Editing a nanobody against an AbrB/MazE/SpoVT family protein

The target, an AbrB/MazE/SpoVT family DNA-binding domain-containing protein from Thermoprotei: MEYIVSTRAEVVKLMSRLSNTLKCGERVEVFLTNEELITIVPPEAISKGLSLIDAYESSGGIVVVIENRFSRCSNV

The starting nanobody: EVQLVESGGGQVETGGSLRLSCQASGSTLSTYNVAWFRQRPGKEREFVATITSGDGSTTYGSSVKGRFTISRDNAKSTVYLQMNSLKPEDTAVYYCYAGDGEDDSWGQGTQVTVSS

This is the structural model for those sequences.
Amino acid sequence: MEYIVSTRAEVVKLMSRLSNTLKCGERVEVFLTNEELITIVPPEAISKGLSLIDAYESSGGIVVVIENRFSRCSNV
Amino acid sequence: EVQLVESGGGQVETGGSLRLSCQASGSTLSTYNVAWFRQRPGKEREFVATITSGDGSTTYGSSVKGRFTISRDNAKSTVYLQMNSLKPEDTAVYYCYAGDGEDDSWGQGTQVTVSS
Repeated sequence: MEYIVSTRAEVVKLMSRLSNTLKCGERVEVFLTNEELITIVPPEAISKGLSLIDAYESSGGIVVVIENRFSRCSNV
Repeated sequence: EVQLVESGGGQVETGGSLRLSCQASGSTLSTYNVAWFRQRPGKEREFVATITSGDGSTTYGSSVKGRFTISRDNAKSTVYLQMNSLKPEDTAVYYCYAGDGEDDSWGQGTQVTVSS
């Protein structure tokens, strides 16, 4: 588990950081300690070119898998 | 500059099916992550489903998993939401949202009403 977030503010901050730090096609796992955060993650990620490629329950929360698929990444 | 138009909403009985469409104009959706959200009266928007750019990986909200299927047809610049086994609690305005990191847009919404 590479990242843990528990609040809306933490999700917003993390998606912004990942949009600047993930390389094209790079993936990270983010643990949401609160199931309600699954409503927040998709729009925050999508607006920044990050893709939600998987989500699953684990250890009393939700793991989401975020990949950088910014439109420029399609030019390999 | 992407513009999205939802269609396919309407009234259906409990247990029925509908297919919503989200069609883009001005560009293809192939490089876009696309998601469906819905909003019941007096409530905040909630996540329904998303399909990613590229390989088209899908993720669903727990209340719709197993009943709804999101898909995309890049040749038609369209993303679909197939809704089966509809329940009254699925009554909402459904919105599509697409983004690629440089451009993002919401559709204006399509009403789905499920009668008991």

The site comprised a target helix bearing Pro42, Pro43 and Ile46, a strand running from Ser51 through Ile53, and a loop carrying Arg69, Ser71 and Arg72. Numbering is sequential along each chain, not by an antibody scheme. All structures and binding effects here are predictions, not experimental findings. Each mutant was compared with the parent, the best design up to that point.

Mutant 1. Glycine in place of Tyr97, in CDR3, scored far below the parent. The tyrosine had rested against target Ile46, and without it no reliable pose emerged. Its ring probably supplied important hydrophobic cover for the helix.

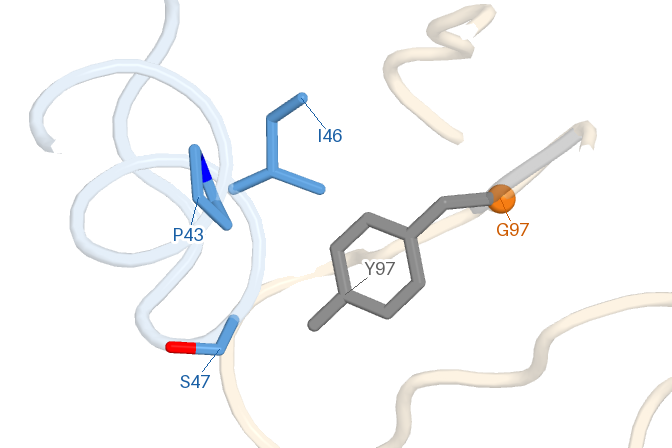
Glycine in place of Tyr97, overlaid on the parent's pose near target Pro43 and Ile46, with the old side chain gray, the new orange and target residues blue. Dashes in these pictures mark polar contacts in a single prediction; the text goes by what most predictions agree on, which may be fewer bonds.

Mutant 2. With aspartate in place of Ser57 (CDR2) and tyrosine in place of Asp100 (CDR3), computed binding went down sharply. Ser57 had touched target Ile53, and Asp100 had made a backbone hydrogen bond with target Ser71. The mutant could not be placed confidently, leaving the cause unresolved.

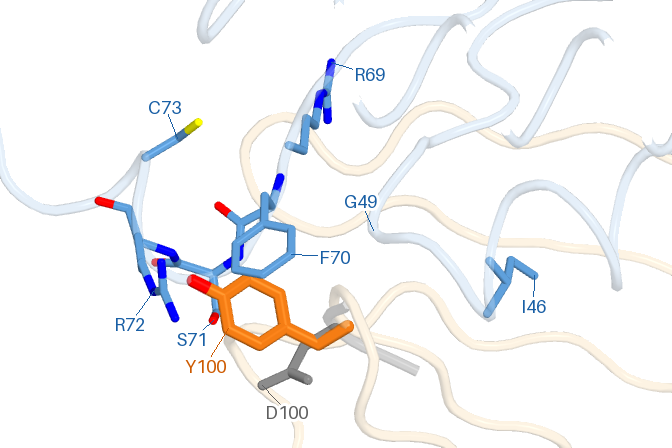
Tyrosine in place of Asp100, overlaid on the parent's pose near target Phe70, Ser71 and Arg72.

Mutant 3. Threonine in place of Asp100 was predicted to be tolerated, scoring about level with the parent, which was retained. The backbone bond to target Ser71 gave way to glancing contacts, suggesting that neither this bond nor the charge was essential.

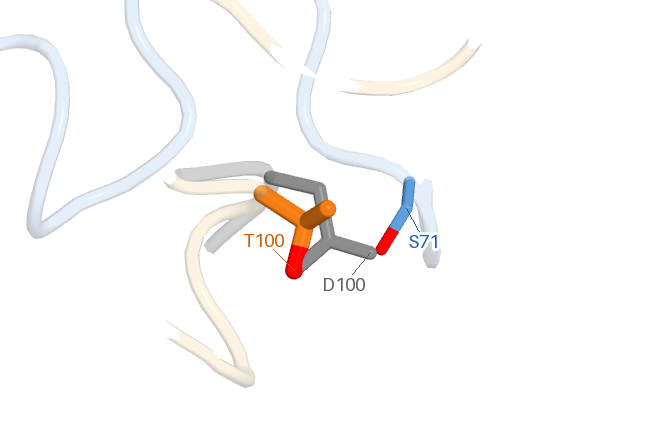
Threonine in place of Asp100, beside target Ser71.

Mutant 4. Tryptophan in place of Ser57 was predicted to strengthen binding, and this became the parent. The tryptophan kept the contact with target Ile53 and added a hydrogen bond to its backbone. A broad ring plausibly covers isoleucine better than serine can. The gain came despite binder Thr52 and Glu102 losing bonds to target Arg69 and Arg72, respectively.

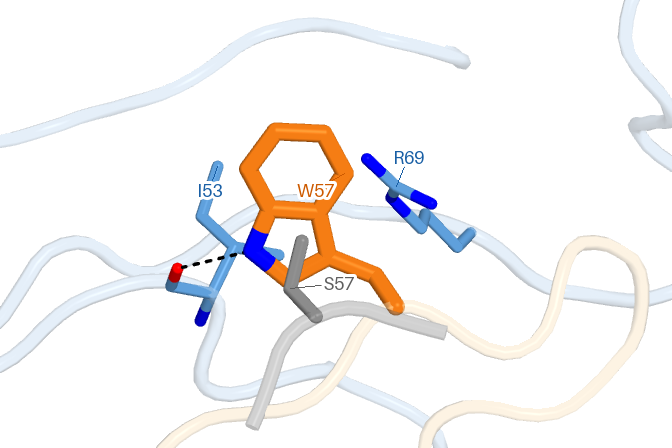
Tryptophan in place of Ser57, with target Ile53 and Arg69.

Mutant 5. Serine in place of Tyr97, with valine in place of neighbouring Ala98, was predicted to be very damaging. Tyr97 had covered target Pro43 and Ile46, whereas Ala98 only grazed Ile46. No dependable pose remained. Losing the ring, as in mutant 1, could explain this, though valine may have contributed.

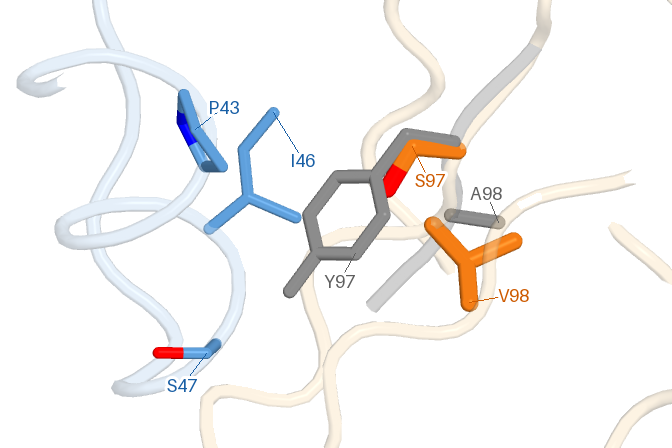
Serine in place of Tyr97 and valine in place of Ala98, overlaid on the parent's pose near target Pro43 and Ile46.

Mutant 6. The modelled interaction got much weaker with glycine in place of Ser53 and asparagine in place of Asp55, both in CDR2. Ser53 had lacked a steady contact, while Asp55 had formed a salt bridge with target Arg69. The mutant had no convincing pose; lost charge, a more flexible loop, or both might be responsible.

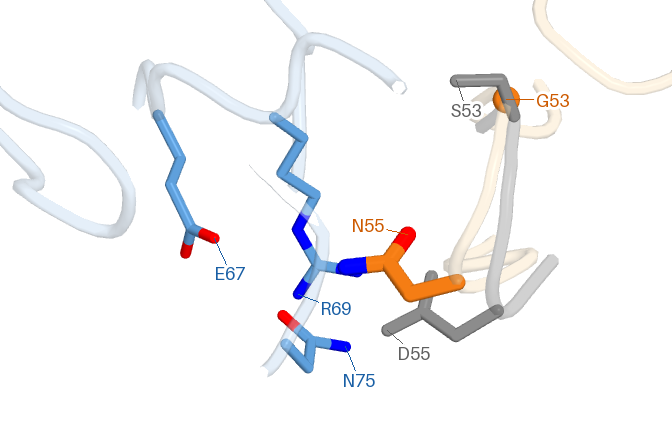
Glycine in place of Ser53 and asparagine in place of Asp55, overlaid on the parent's pose near target Arg69.

Mutant 7. Serine in place of Thr31 (CDR1) and aspartate in place of Thr52 (CDR2) together scored below the parent. Both threonines had only brushed the target. Asp52 gained a hydrogen bond to target Ser51 and contact with Arg69, but binder Phe37, Phe47 and Thr50 lost packing contacts, perhaps outweighing the gain.

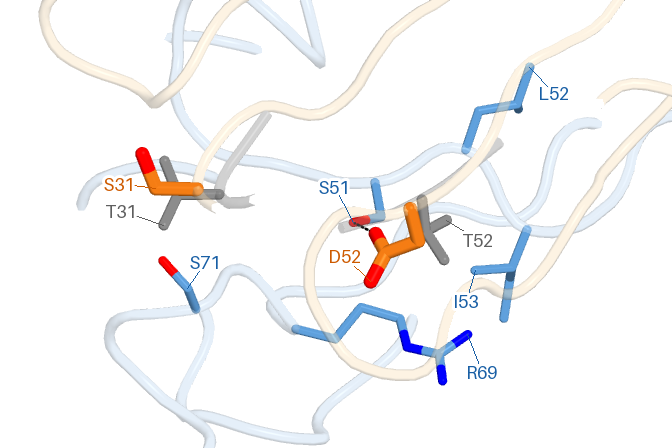
Aspartate in place of Thr52 and serine in place of Thr31, with target Ser51, Arg69 and Ser71.

Mutant 8. Computed binding went up with aspartate in place of Asn33 (CDR1) and valine in place of Thr52, and both were carried forward. Asp33 kept its contacts with target Ile46 and Ser51 but lost a bond to the Leu50 backbone. Valine, threonine's nonpolar counterpart, settled against target Ile53. Binder Phe47, Ser53 and Gly101 gained backbone hydrogen bonds to target Thr39, Arg69 and Ile46, respectively, suggesting a better overall fit.

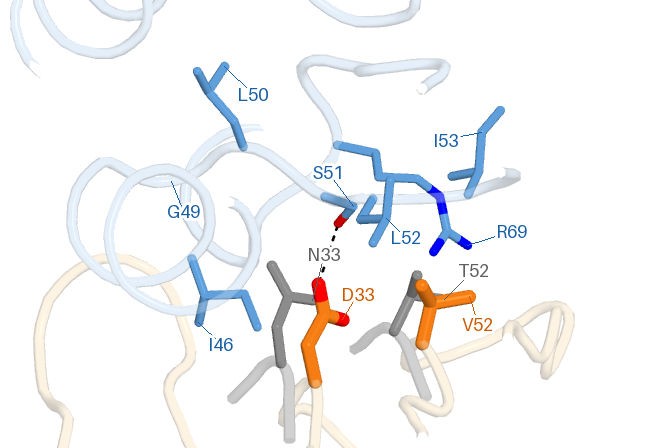
Aspartate in place of Asn33 and valine in place of Thr52, with target Ile46, Ser51 and Ile53.

Mutant 9. Lysine in place of Ser53, with asparagine in place of Gly101 (CDR3), was predicted to weaken binding greatly. Lys53 kept the backbone bond to target Arg69 but brought like charges together. Asn101 lay against target Phe70, giving up glycine's backbone bond with Ile46. Either change could have hurt.

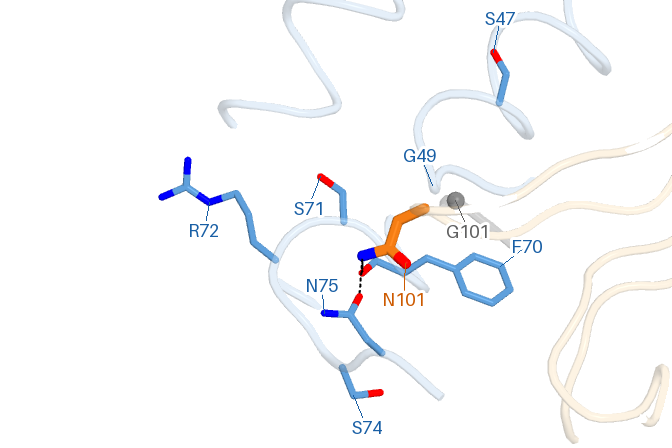
Asparagine in place of Gly101, near target Gly49, Phe70 and Ser71.

Mutant 10. Glutamine in place of Asp55 and alanine in place of Thr59, both in CDR2, left computed binding about unchanged, and the parent stayed. The salt bridge to target Arg69 vanished, though binder Ser53 gained a hydrogen bond to that arginine, possibly compensating. Ala59 still touched target Ala55 and also met Asp54.

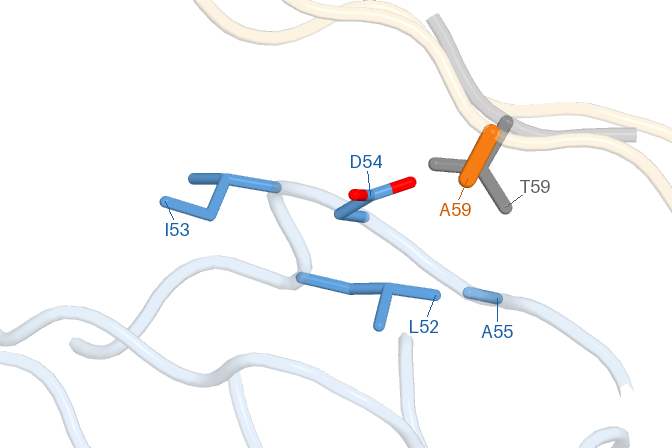
Alanine in place of Thr59, beside target Asp54 and Ala55.

Mutant 11. Glutamate in place of Asp33, with asparagine in place of Asp100, scored far below the parent. Glu33 kept its contacts and reached the backbone of target Leu52, while Asn100 lost the bond to target Ser71. Framework Phe47 lost its hold on target Ile38 and Thr39, so the longer acid may have shifted the nanobody.

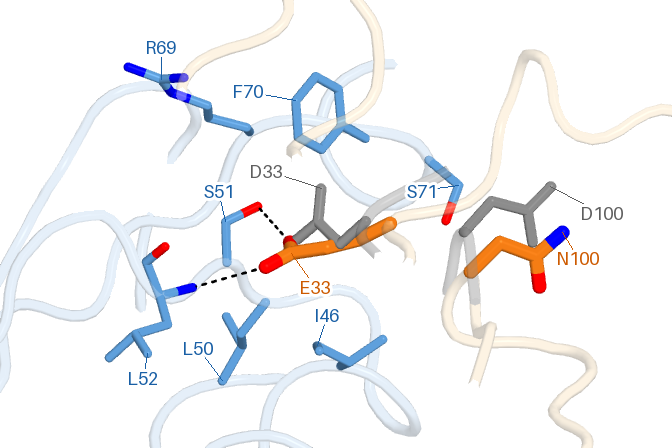
Glutamate in place of Asp33 and asparagine in place of Asp100, with target Ser51, Leu52 and Ser71.

Mutant 12. Asparagine in place of Gly101, this time alone, was predicted to be highly damaging. The backbone bond with target Ile46 again disappeared, leaving only faint contacts. This edit could account for mutant 9 by itself; glycine probably allows a close approach that asparagine prevents.

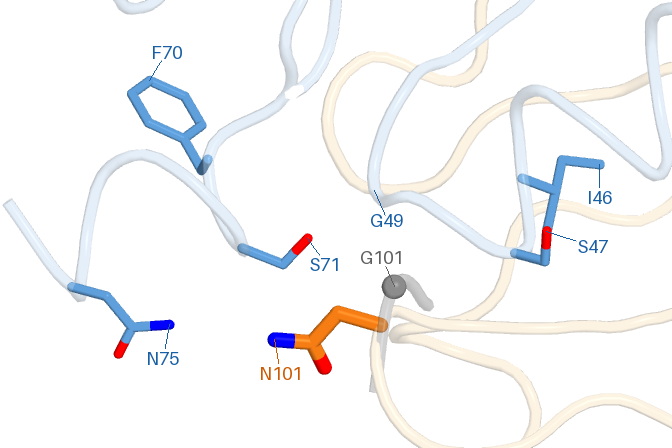
Asparagine in place of Gly101, near target Ile46, Ser47 and Gly49.

Mutant 13. With asparagine in place of Asp33 and threonine in place of Trp57, the modelled interaction got far weaker. Asn33 regained its bond to the target Leu50 backbone, and Thr57 touched target Ile53 and bonded to Arg69. However, framework Phe37 and Phe47 lost contact with target Thr39. Extra hydrogen bonds did not ensure a better prediction.

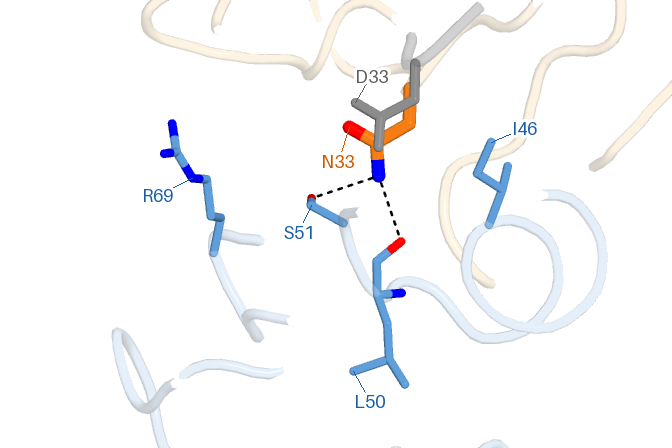
Asparagine in place of Asp33, with target Ile46, Leu50 and Ser51.

Mutant 14. Computed binding also went down steeply with asparagine in place of Asp33 and serine in place of Val52. Asn33 again bonded to target Leu50, the small, polar serine lost valine's contact with target Ile53, and the framework again left Thr39. The shared pattern hints that Asp33 mattered, although it was never edited alone.

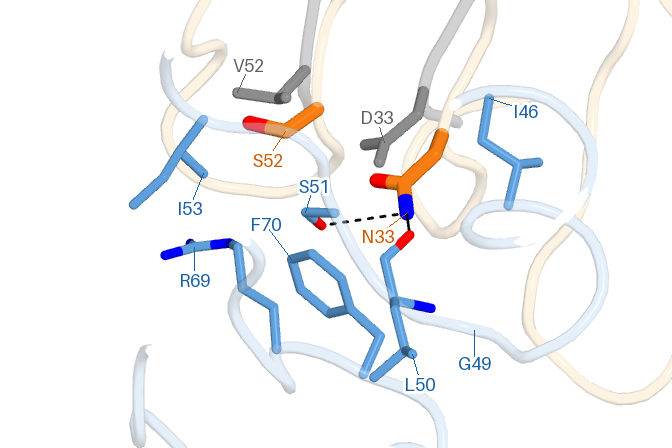
Asparagine in place of Asp33 and serine in place of Val52, with target Leu50, Ser51 and Ile53.

Mutant 15. Glutamate in place of Ser53, with asparagine in place of Asp100, was predicted to be advantageous and became the parent. Glu53 kept the backbone bond to target Arg69, adding a salt bridge to it and a hydrogen bond to Ser71. Binder Asp33 gained a salt bridge with target Arg72. Asn100 lost its Ser71 bond and made only light contacts, so glutamate seems the likelier, though unproven, contributor.

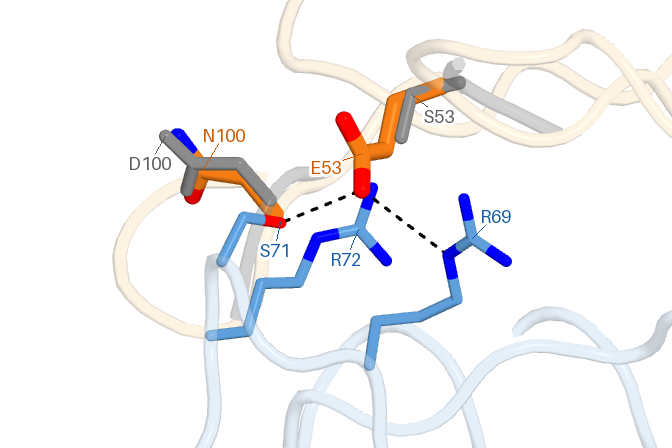
Glutamate in place of Ser53 and asparagine in place of Asp100, with target Arg69, Ser71 and Arg72.

Mutant 16. Threonine in place of Val52, with lysine in place of Glu53, was predicted to weaken binding. Thr52 still met target Ile53 and now hydrogen-bonded to Arg69. Lys53 retained backbone bonding to Arg69, but that salt bridge was gone, as was the one between binder Asp33 and target Arg72. Reversing the charge beside this basic loop plausibly hurt.

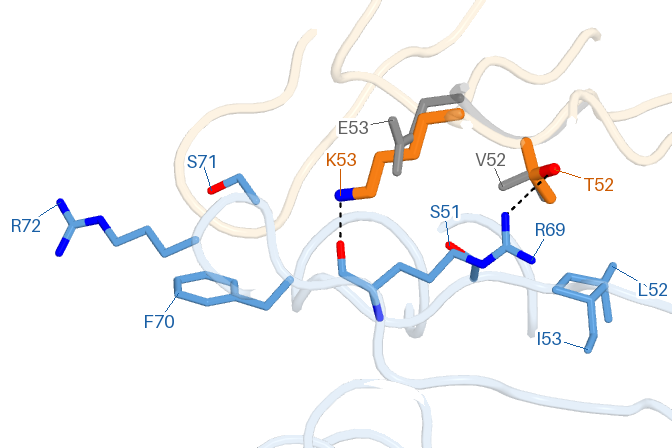
Threonine in place of Val52 and lysine in place of Glu53, with target Ile53, Arg69 and Arg72.

Mutant 15 was the best design overall, carrying Asp33, Val52, Glu53, Trp57 and Asn100. It scored far above the start, with a confidently predicted interface.

Its sequence: EVQLVESGGGQVETGGSLRLSCQASGSTLSTYDVAWFRQRPGKEREFVATIVEGDGWTTYGSSVKGRFTISRDNAKSTVYLQMNSLKPEDTAVYYCYAGNGEDDSWGQGTQVTVSS

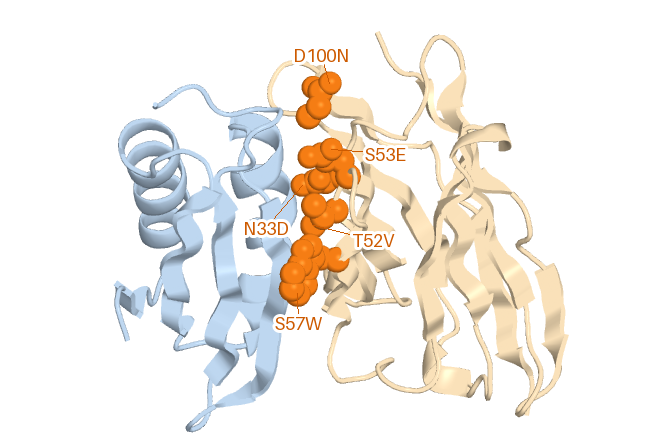
The final complex, with the target pale blue, the binder pale orange and side chains differing from the start as orange spheres.

Against this target, the predictions favor aromatic cover for the helix, supplied by binder Tyr97 and framework Phe37, Phe47 and Trp106, with Gly101 allowing a backbone bond to target Ile46. They favor hydrophobic side chains beside target Ile53, namely binder Trp57 and probably Val52. Acids appear to suit the basic loop, with binder Glu53 facing target Arg69 and the short Asp33 facing Arg72, although most of this evidence came from paired edits. Binder positions 55, 59 and 100 tolerated some modest changes. The predictions argue against shrinking Tyr97, enlarging Gly101, placing lysine at position 53, or gaining polar contacts at the expense of framework packing on the helix.